The starting design is a 64-residue minibinder that lays two helices against an SRPBCC family protein from Cyanophyceae.

Target sequence: MLGTFQSSHLRIEVPATADQLREYLTQPAQLRQWLWPLQIQTTGDRLQVGDTFSSEFLWLKLEHRVELLTAERLVLVLRQAIEGWQEWSWGEGWVQSCIEGVTPLPLELGQTFLLWRLKSVLSETVAS

Starting binder sequence: ELRIVYEAMAAIFEGFYRDFRRKVAEAGEGANPKLNREEQEMFEQMFAQLREFEEQIDALEAAQ

Backbone model:
Amino acid sequence: MLGTFQSSHLRIEVPATADQLREYLTQPAQLRQWLWPLQIQTTGDRLQVGDTFSSEFLWLKLEHRVELLTAERLVLVLRQAIEGWQEWSWGEGWVQSCIEGVTPLPLELGQTFLLWRLKSVLSETVAS
Amino acid sequence: ELRIVYEAMAAIFEGFYRDFRRKVAEAGEGANPKLNREEQEMFEQMFAQLREFEEQIDALEAAQ
């Protein structure tokens, strides 16, 4: 299955600080809280430029390489289930995901689901 | 096989929807939990996109 080129950009408002978003996007322990159906295999406590890690859903594997990481941006090169790239950006009260690549999977659907899962988890954290 | 992926995604999204509505009901303390307009539109869009994914799978299988 070769798939098709897809591109999806989504920005949402979230009840979180930029520091909280950095934690939830770059630390595996926090990633696992909202990426739940995806199983993440990583070698460290915190993502760094040059790191690789994988996420899995059923038999599908998506490899990530950290290309850029700043206080407010994360750029990933994607291989296998998606051949492309993803950029996360964030600030006080907002997060954005831009993803482009070749895949048979419905990119926009997955992006919408994960961003709203992240929003839901962050909303629980604030409410408690 | 993409149909198995579709079935798994559909189950996960249905569970997410139910869990989301439950949390809204708990926070509202009312007998009539209500999603706001943005939340309703998001779920409507998600389920519409899920139907589109199924249609793509149907088309691929029909081309066999």

On the binder's first helix, Val5, Met9, Ile12, Phe13 and Phe16 follow a largely nonpolar surface running from target Phe57, Trp59 and Leu60 to the target helix bearing Leu109, Phe113 and Trp116. The second binder helix meets that same helix through residues including Met42, Met46 and Gln49. Binder Lys23 and Glu38 form salt bridges with target Glu124 and Lys119, respectively. All structures and binding effects described here, however plausible, are computed and not measured.

## Round 1: Phe13→Gln

Binder Phe13, on the first helix, rests against target Leu109 and Phe113. Replacing it with glutamine is predicted to be very harmful, and the starting design remains the running best. The variant cannot be placed reliably on the target, probably because a polar amide is a poor partner for these hydrophobic side chains.

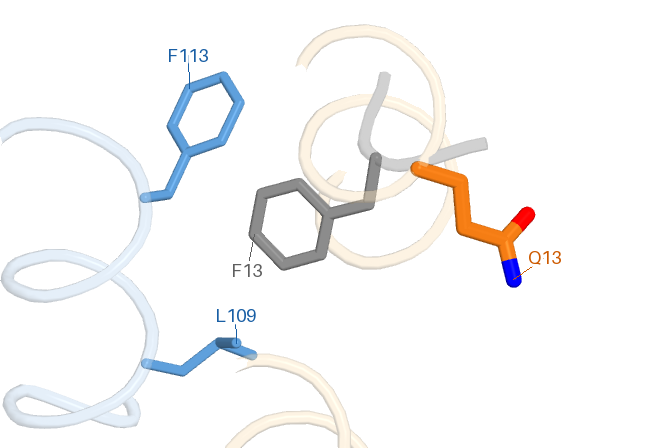
Phe13→Gln laid onto the earlier design's pose beside target Leu109 and Phe113, with the old side chain gray, the new one orange and target residues blue. Dashes in these pictures mark polar contacts in a single prediction; a bond that most other predictions lack is treated as absent in the text.

## Round 2: Met9→Tyr

Binder Met9, a turn earlier, lies among target Phe57, Pro106 and Leu109. Tyrosine here is predicted to destabilize the complex severely and is not kept. No dependable binding mode emerges. One possible cause is that the ring carries its hydroxyl into nonpolar surroundings with no hydrogen-bond partner.

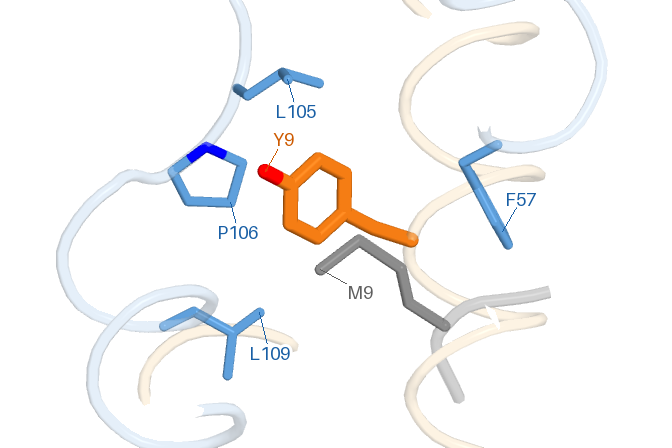
Met9→Tyr with target Phe57, Leu105, Pro106 and Leu109.

## Round 3: Met42→Tyr

On the second helix, binder Met42 contacts target Thr112 and Trp116. The substitution to tyrosine is predicted to be harmful, so methionine stays. Tyrosine touches the same residues, and binder Phe16 gains a contact with target Ser120. These contacts do not explain the loss, although a rigid ring may fit less comfortably than a flexible chain.

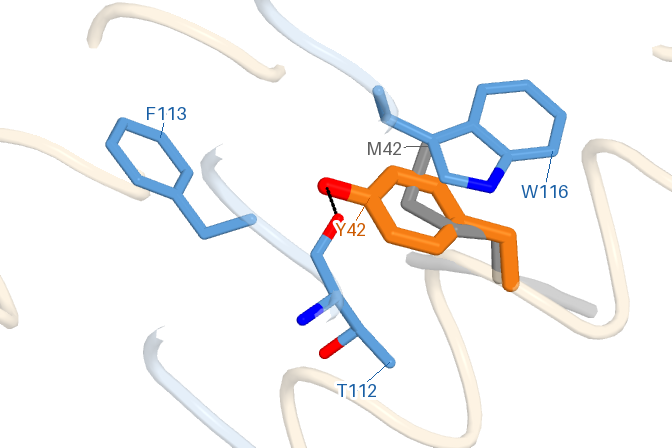
Met42→Tyr with target Thr112, Phe113 and Trp116.

## Round 4: Val5→Arg

Binder Val5 sits early in the first helix, against target Trp59 and Leu60. Arginine is predicted to be strongly destabilizing, leaving the running best unchanged. The variant's position on the target is uncertain. A long, charged side chain is presumably costly to strip of water and fit into this hydrophobic site.

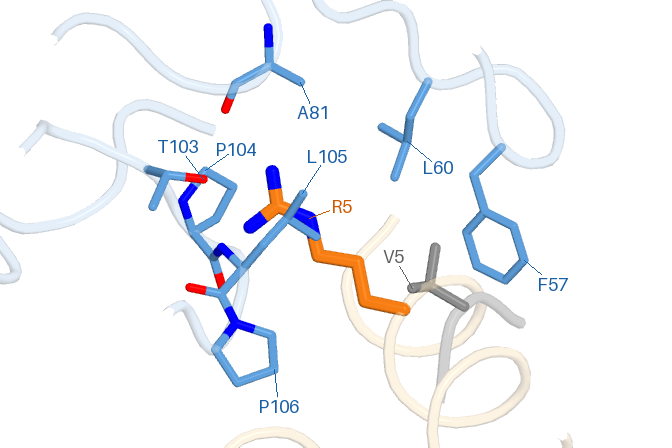
Val5→Arg laid onto the earlier design's pose, with target residues including Phe57, Leu60, Pro104 and Leu105.

## Round 5: Glu1→Ser

Glu1, at the binder's amino terminus, only grazes target Trp59. Serine is predicted to be helpful, and this variant becomes the running best. Ser1 makes equally little contact, and the salt bridge from binder Glu38 to target Lys119 is lost, so the interface offers no clear explanation. Serine may favor the start of the first helix by capping it.

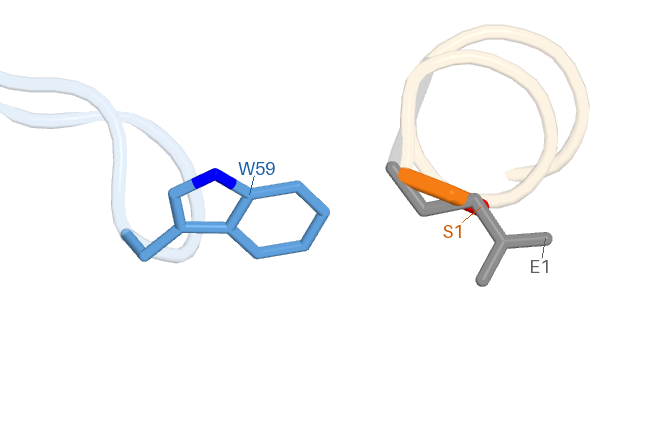
Glu1→Ser near target Trp59.

## Round 6: Phe16→Ser

Binder Phe16, on the first helix, leans on target Phe113, Trp116 and Arg117. Its replacement by serine is predicted to stabilize the complex and is carried forward with Ser1.

Ser16 retains only the Trp116 contact. Elsewhere, binder Ala8 reaches target Leu58, binder Ile12 reaches target Trp36, and binder Lys34 forms a salt bridge with target Glu13. Binder Phe20 and Glu38 lose contact with target Trp116, as does binder Met42 with target Thr112. Such scattered changes suggest that removing the bulky ring lets the helices settle differently.

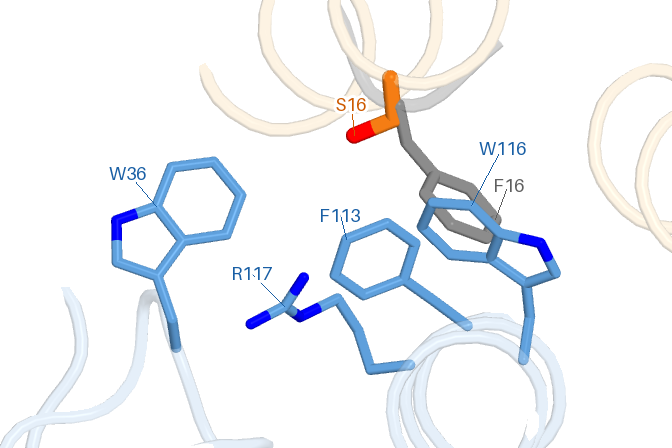
Phe16→Ser with target Trp36, Phe113, Trp116 and Arg117.

## Round 7: Val5→Leu

Leucine replaces binder Val5, the partner of target Trp59 and Leu60. The change is predicted to be harmful and is dropped. Leu5 keeps those contacts and adds target Phe57, but binder Met9 loses Phe57 and binder Ala8 loses target Leu58. Leucine branches farther from the backbone than valine and may gain its contact by displacing its neighbors.

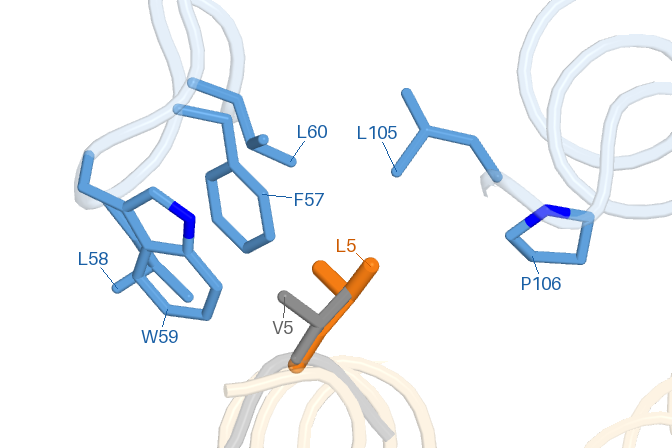
Val5→Leu with target residues including Phe57, Leu58, Trp59 and Leu60.

## Round 8: Leu35→Tyr

Binder Leu35, early in the second helix, touches target Ser123. Tyrosine is predicted to destabilize the complex, and leucine is retained. Tyr35 still meets Ser123, while binder Glu39 gains a hydrogen bond to target Ser120 and binder Gln45 a contact with target Thr112. However, binder Glu38 parts from target Lys119 and binder Met46 from target Leu109. The lost packing may outweigh the gains.

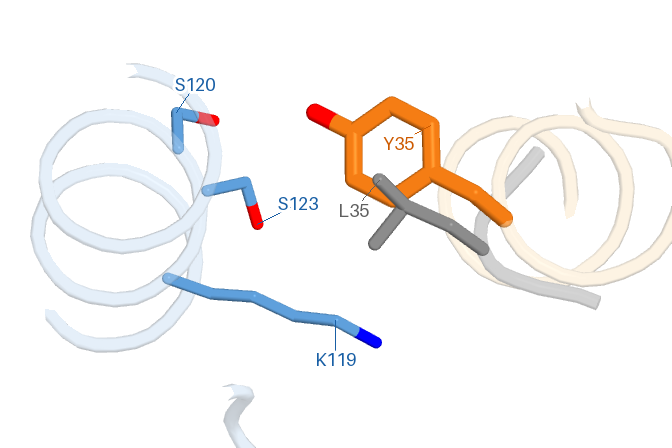
Leu35→Tyr with target Lys119, Ser120 and Ser123.

## Round 9: Phe13→Val

Valine takes the place of binder Phe13, whose ring lies on target Leu109 and Phe113. This substitution is predicted to be helpful and joins Ser1 and Ser16 in the running best. Val13 only brushes those residues, and binder Gln49 loses its hydrogen bond to target Glu108, so added contact is not the cause. Taken with the glutamine result on the starting design, this suggests a position that prefers a nonpolar side chain but may be crowded by a large one.

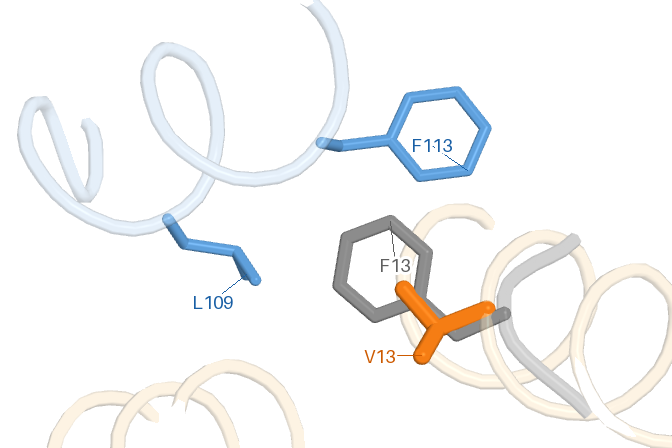
Phe13→Val with target Leu109 and Phe113.

## Round 10: Ala8→His

Binder Ala8, on the first helix, contacts Leu58 in a target loop. Histidine is predicted to be harmless but brings no clear gain, so alanine stays. His8 meets the same leucine and finds no new partner, which suggests that there is room here but little for the ring to engage.

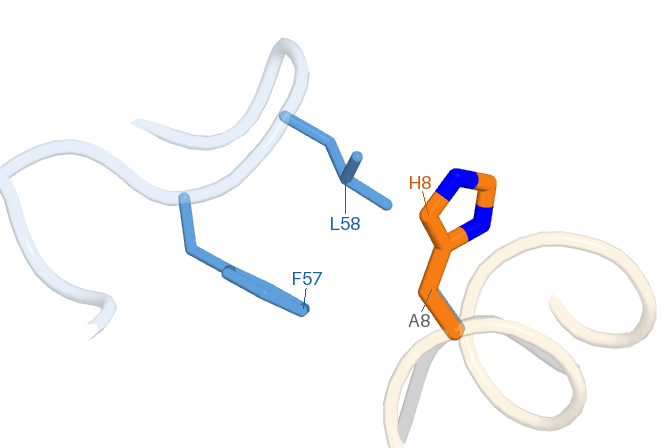
Ala8→His with target Phe57 and Leu58.

## Round 11: Ile4→Arg

Near the start of the first helix, binder Ile4 lies against target Trp59. Arginine is predicted to leave stability about the same and is not adopted. Arg4 maintains the contact, probably laying part of its side chain along the indole while its charge stays within reach of water. The neighboring position 5 shows no such tolerance for arginine.

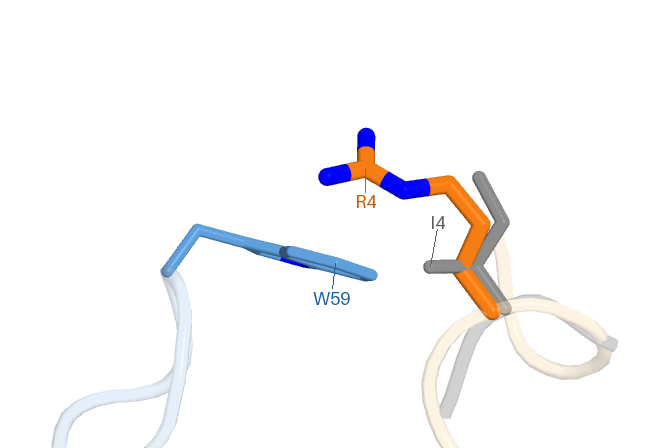
Ile4→Arg beside target Trp59.

## Round 12: Gln45→Val

In the running best, binder Gln45 on the second helix makes only marginal contact with target Thr112. The predicted effect of valine is neutral, and glutamine is kept. Val45 is just as loosely engaged, consistent with a position that contributes little in this pose.

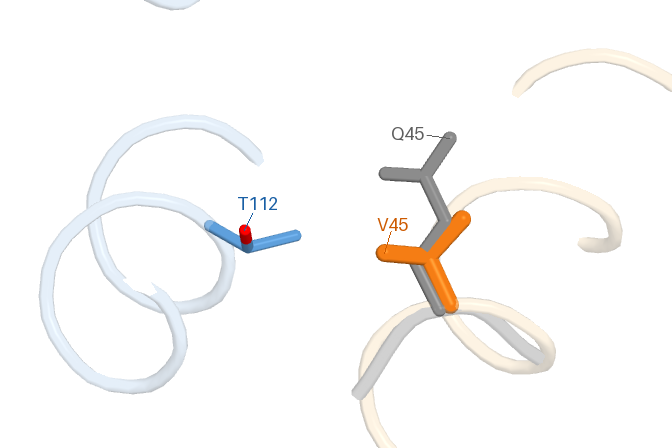
Gln45→Val near target Thr112.

## Round 13: Phe43→Glu

Binder Phe43, on the second helix, sits against target Trp116. Glutamate is predicted to be harmful and is not carried forward. Glu43 still touches Trp116 and hydrogen-bonds to it. Binder Val13 gains contact with target Phe113, and binder Phe20 with target Trp116 and Ser120, while binder Glu38 no longer lies near the like charge of target Glu13.

Against this, binder Leu2 loses target Pro104 and binder Met9 loses target Leu109. The new hydrogen bond probably cannot repay those losses and the cost of putting a charge where an aromatic ring was.

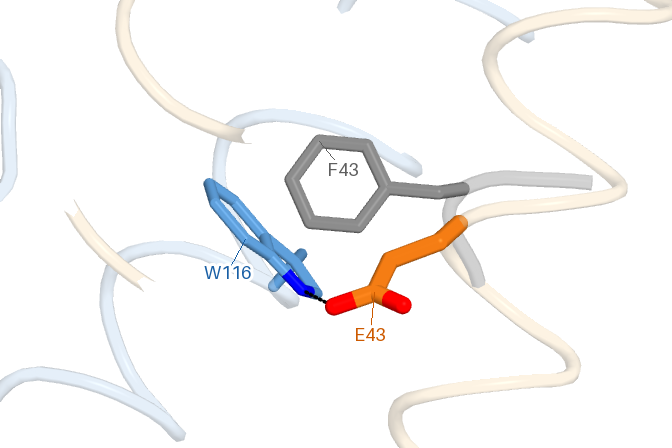
Phe43→Glu beside target Trp116.

## Round 14: Val5→Ile

Binder Val5, in contact with target Trp59 and Leu60, is lengthened to isoleucine. The substitution is predicted to be harmless, without displacing the running best. Ile5 holds those contacts and adds target Leu105, while binder Ala8 loses target Leu58. Isoleucine shares valine's branch next to the backbone, which may be why it is tolerated where leucine is not.

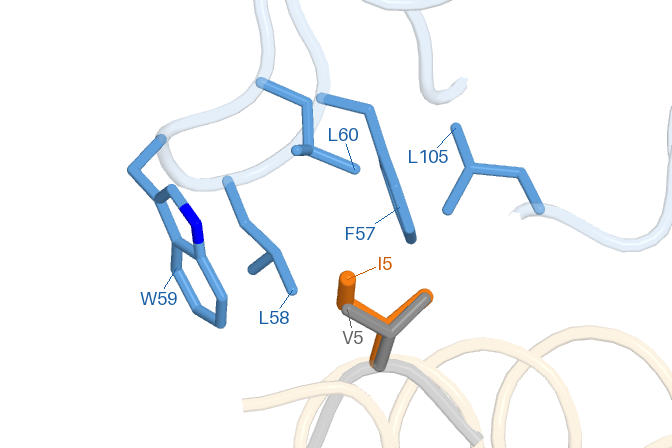
Val5→Ile with target Phe57, Leu58, Trp59, Leu60 and Leu105.

## Round 15: Ile12→Val

From the first helix, binder Ile12 reaches target Trp36, Pro37, Phe57 and Phe113. Shortening it to valine is predicted to make little difference, and isoleucine remains. Val12 contacts only Phe113, so the longer side chain's other contacts apparently add little to modelled stability.

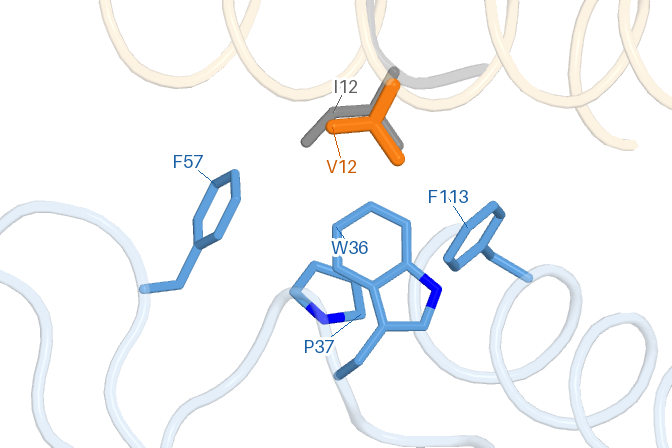
Ile12→Val with target Trp36, Pro37, Phe57 and Phe113.

## Round 16: Met9→Trp

Tryptophan replaces binder Met9 amid target Phe57, Pro106 and Leu109. It is predicted neither to stabilize nor to destabilize the complex appreciably, and is not kept. Trp9 retains Phe57 and Leu109 and trades Pro106 for target Pro37, Gly110 and Phe113. Binder Val5 loses target Leu60 and binder Ala8 loses target Leu58, perhaps offsetting the gains. Size alone therefore seems unlikely to explain the tyrosine result, though that variant was made from the starting design.

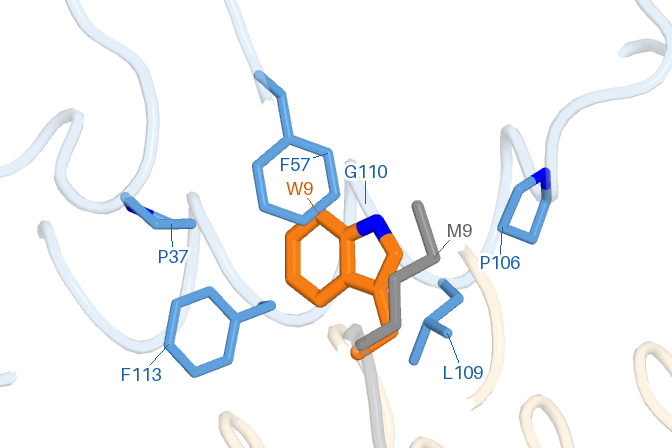
Met9→Trp with target Pro37, Phe57, Pro106, Leu109, Gly110 and Phe113.

## Round 17: Gln40→Glu

Binder Gln40, on the second helix, has no persistent contact with the target. Glutamate is predicted to be harmless, and the running best is unchanged. Glu40 also stays clear of the target, so its charge is probably accommodated by solvent.

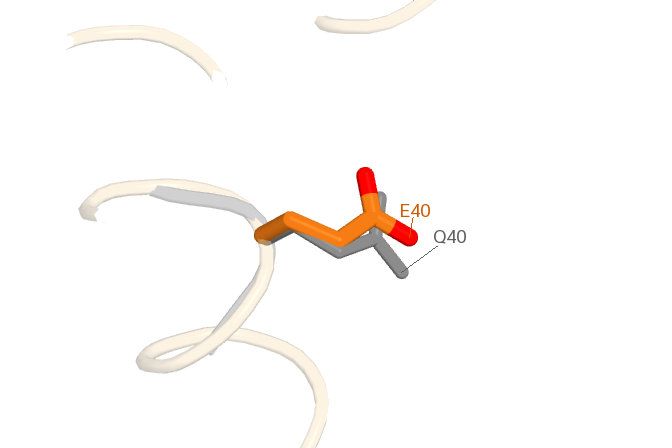
Gln40→Glu, with no target residue near enough to be drawn.

## Round 18: Met9→Asp

Binder Met9 is exchanged for aspartate at its site by target Phe57, Pro106 and Leu109. This is predicted to destabilize the complex greatly, and methionine stays. No trustworthy bound arrangement is obtained. The likely reason is that a short, charged side chain gives up hydrophobic packing and is expensive to bury.

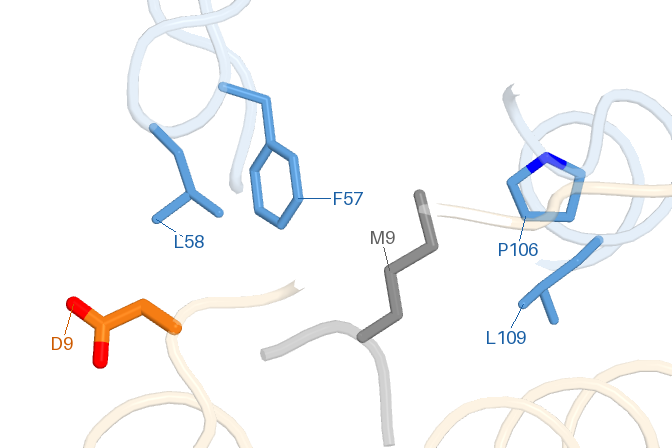
Met9→Asp laid onto the earlier design's pose, with target Phe57, Leu58, Pro106 and Leu109.

## Round 19: Met9→Ile

Isoleucine is substituted for binder Met9, again facing target Phe57, Pro106 and Leu109. The change is predicted to be harmless but no improvement, so it is not adopted. Ile9 preserves those contacts, although binder Ala8 loses target Leu58. Hydrophobic character appears to matter more here than exact shape.

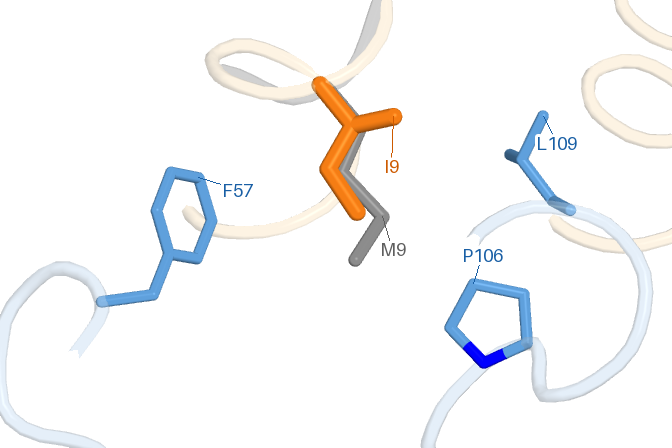
Met9→Ile with target Phe57, Pro106 and Leu109.

## The best design and what the target favors

The best design in the series carries Glu1→Ser/Phe13→Val/Phe16→Ser. It is predicted to form a far more stable complex than the starting design, and its interface is modelled with confidence.

Final binder sequence: SLRIVYEAMAAIVEGSYRDFRRKVAEAGEGANPKLNREEQEMFEQMFAQLREFEEQIDALEAAQ

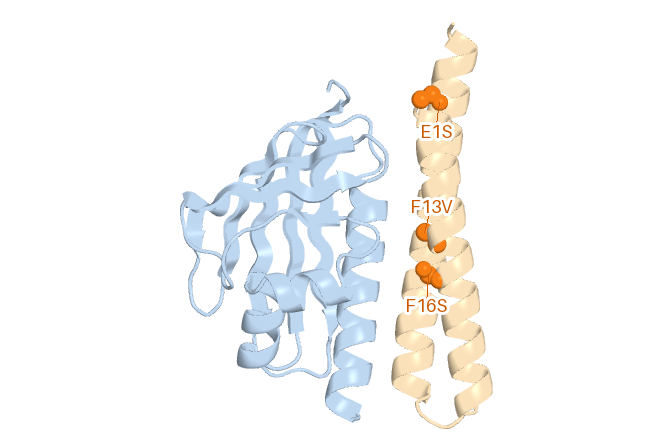
The whole final complex, with the target pale blue, the binder pale orange and the side chains that differ from the start shown as orange spheres.

The predictions favor a first binder helix with a nonpolar face toward target Phe57, Trp59, Leu60, Leu109 and Phe113. Binder position 5 does best with valine or isoleucine, position 9 accepts methionine, isoleucine or tryptophan, and position 12 takes isoleucine or valine. Farther along, smaller side chains are preferred to phenylalanine: valine at 13 and serine at 16. Serine is also favored over glutamate at position 1, while positions 4, 8, 40 and 45 each tolerate the substitution tried.

On the second helix, the predictions favor keeping binder Met42 and Phe43 against target Trp116, along with leucine at 35. In the final model, binder Met46, Leu50 and Phe53 extend the hydrophobic face toward target Leu109 and Pro106. Binder Lys23 and Lys34 form salt bridges with target Glu124 and Glu13, and the bridge from binder Glu38 to target Lys119 is present again, although none of these additional contacts is tested by substitution.

The predictions argue most strongly against arginine at binder position 5, aspartate or tyrosine at 9, and glutamine at 13, all of which bring polar groups to nonpolar target surface. Leucine at 5, tyrosine at 35 or 42, and glutamate at 43 are also disfavored, even though each creates new contacts somewhere in the interface.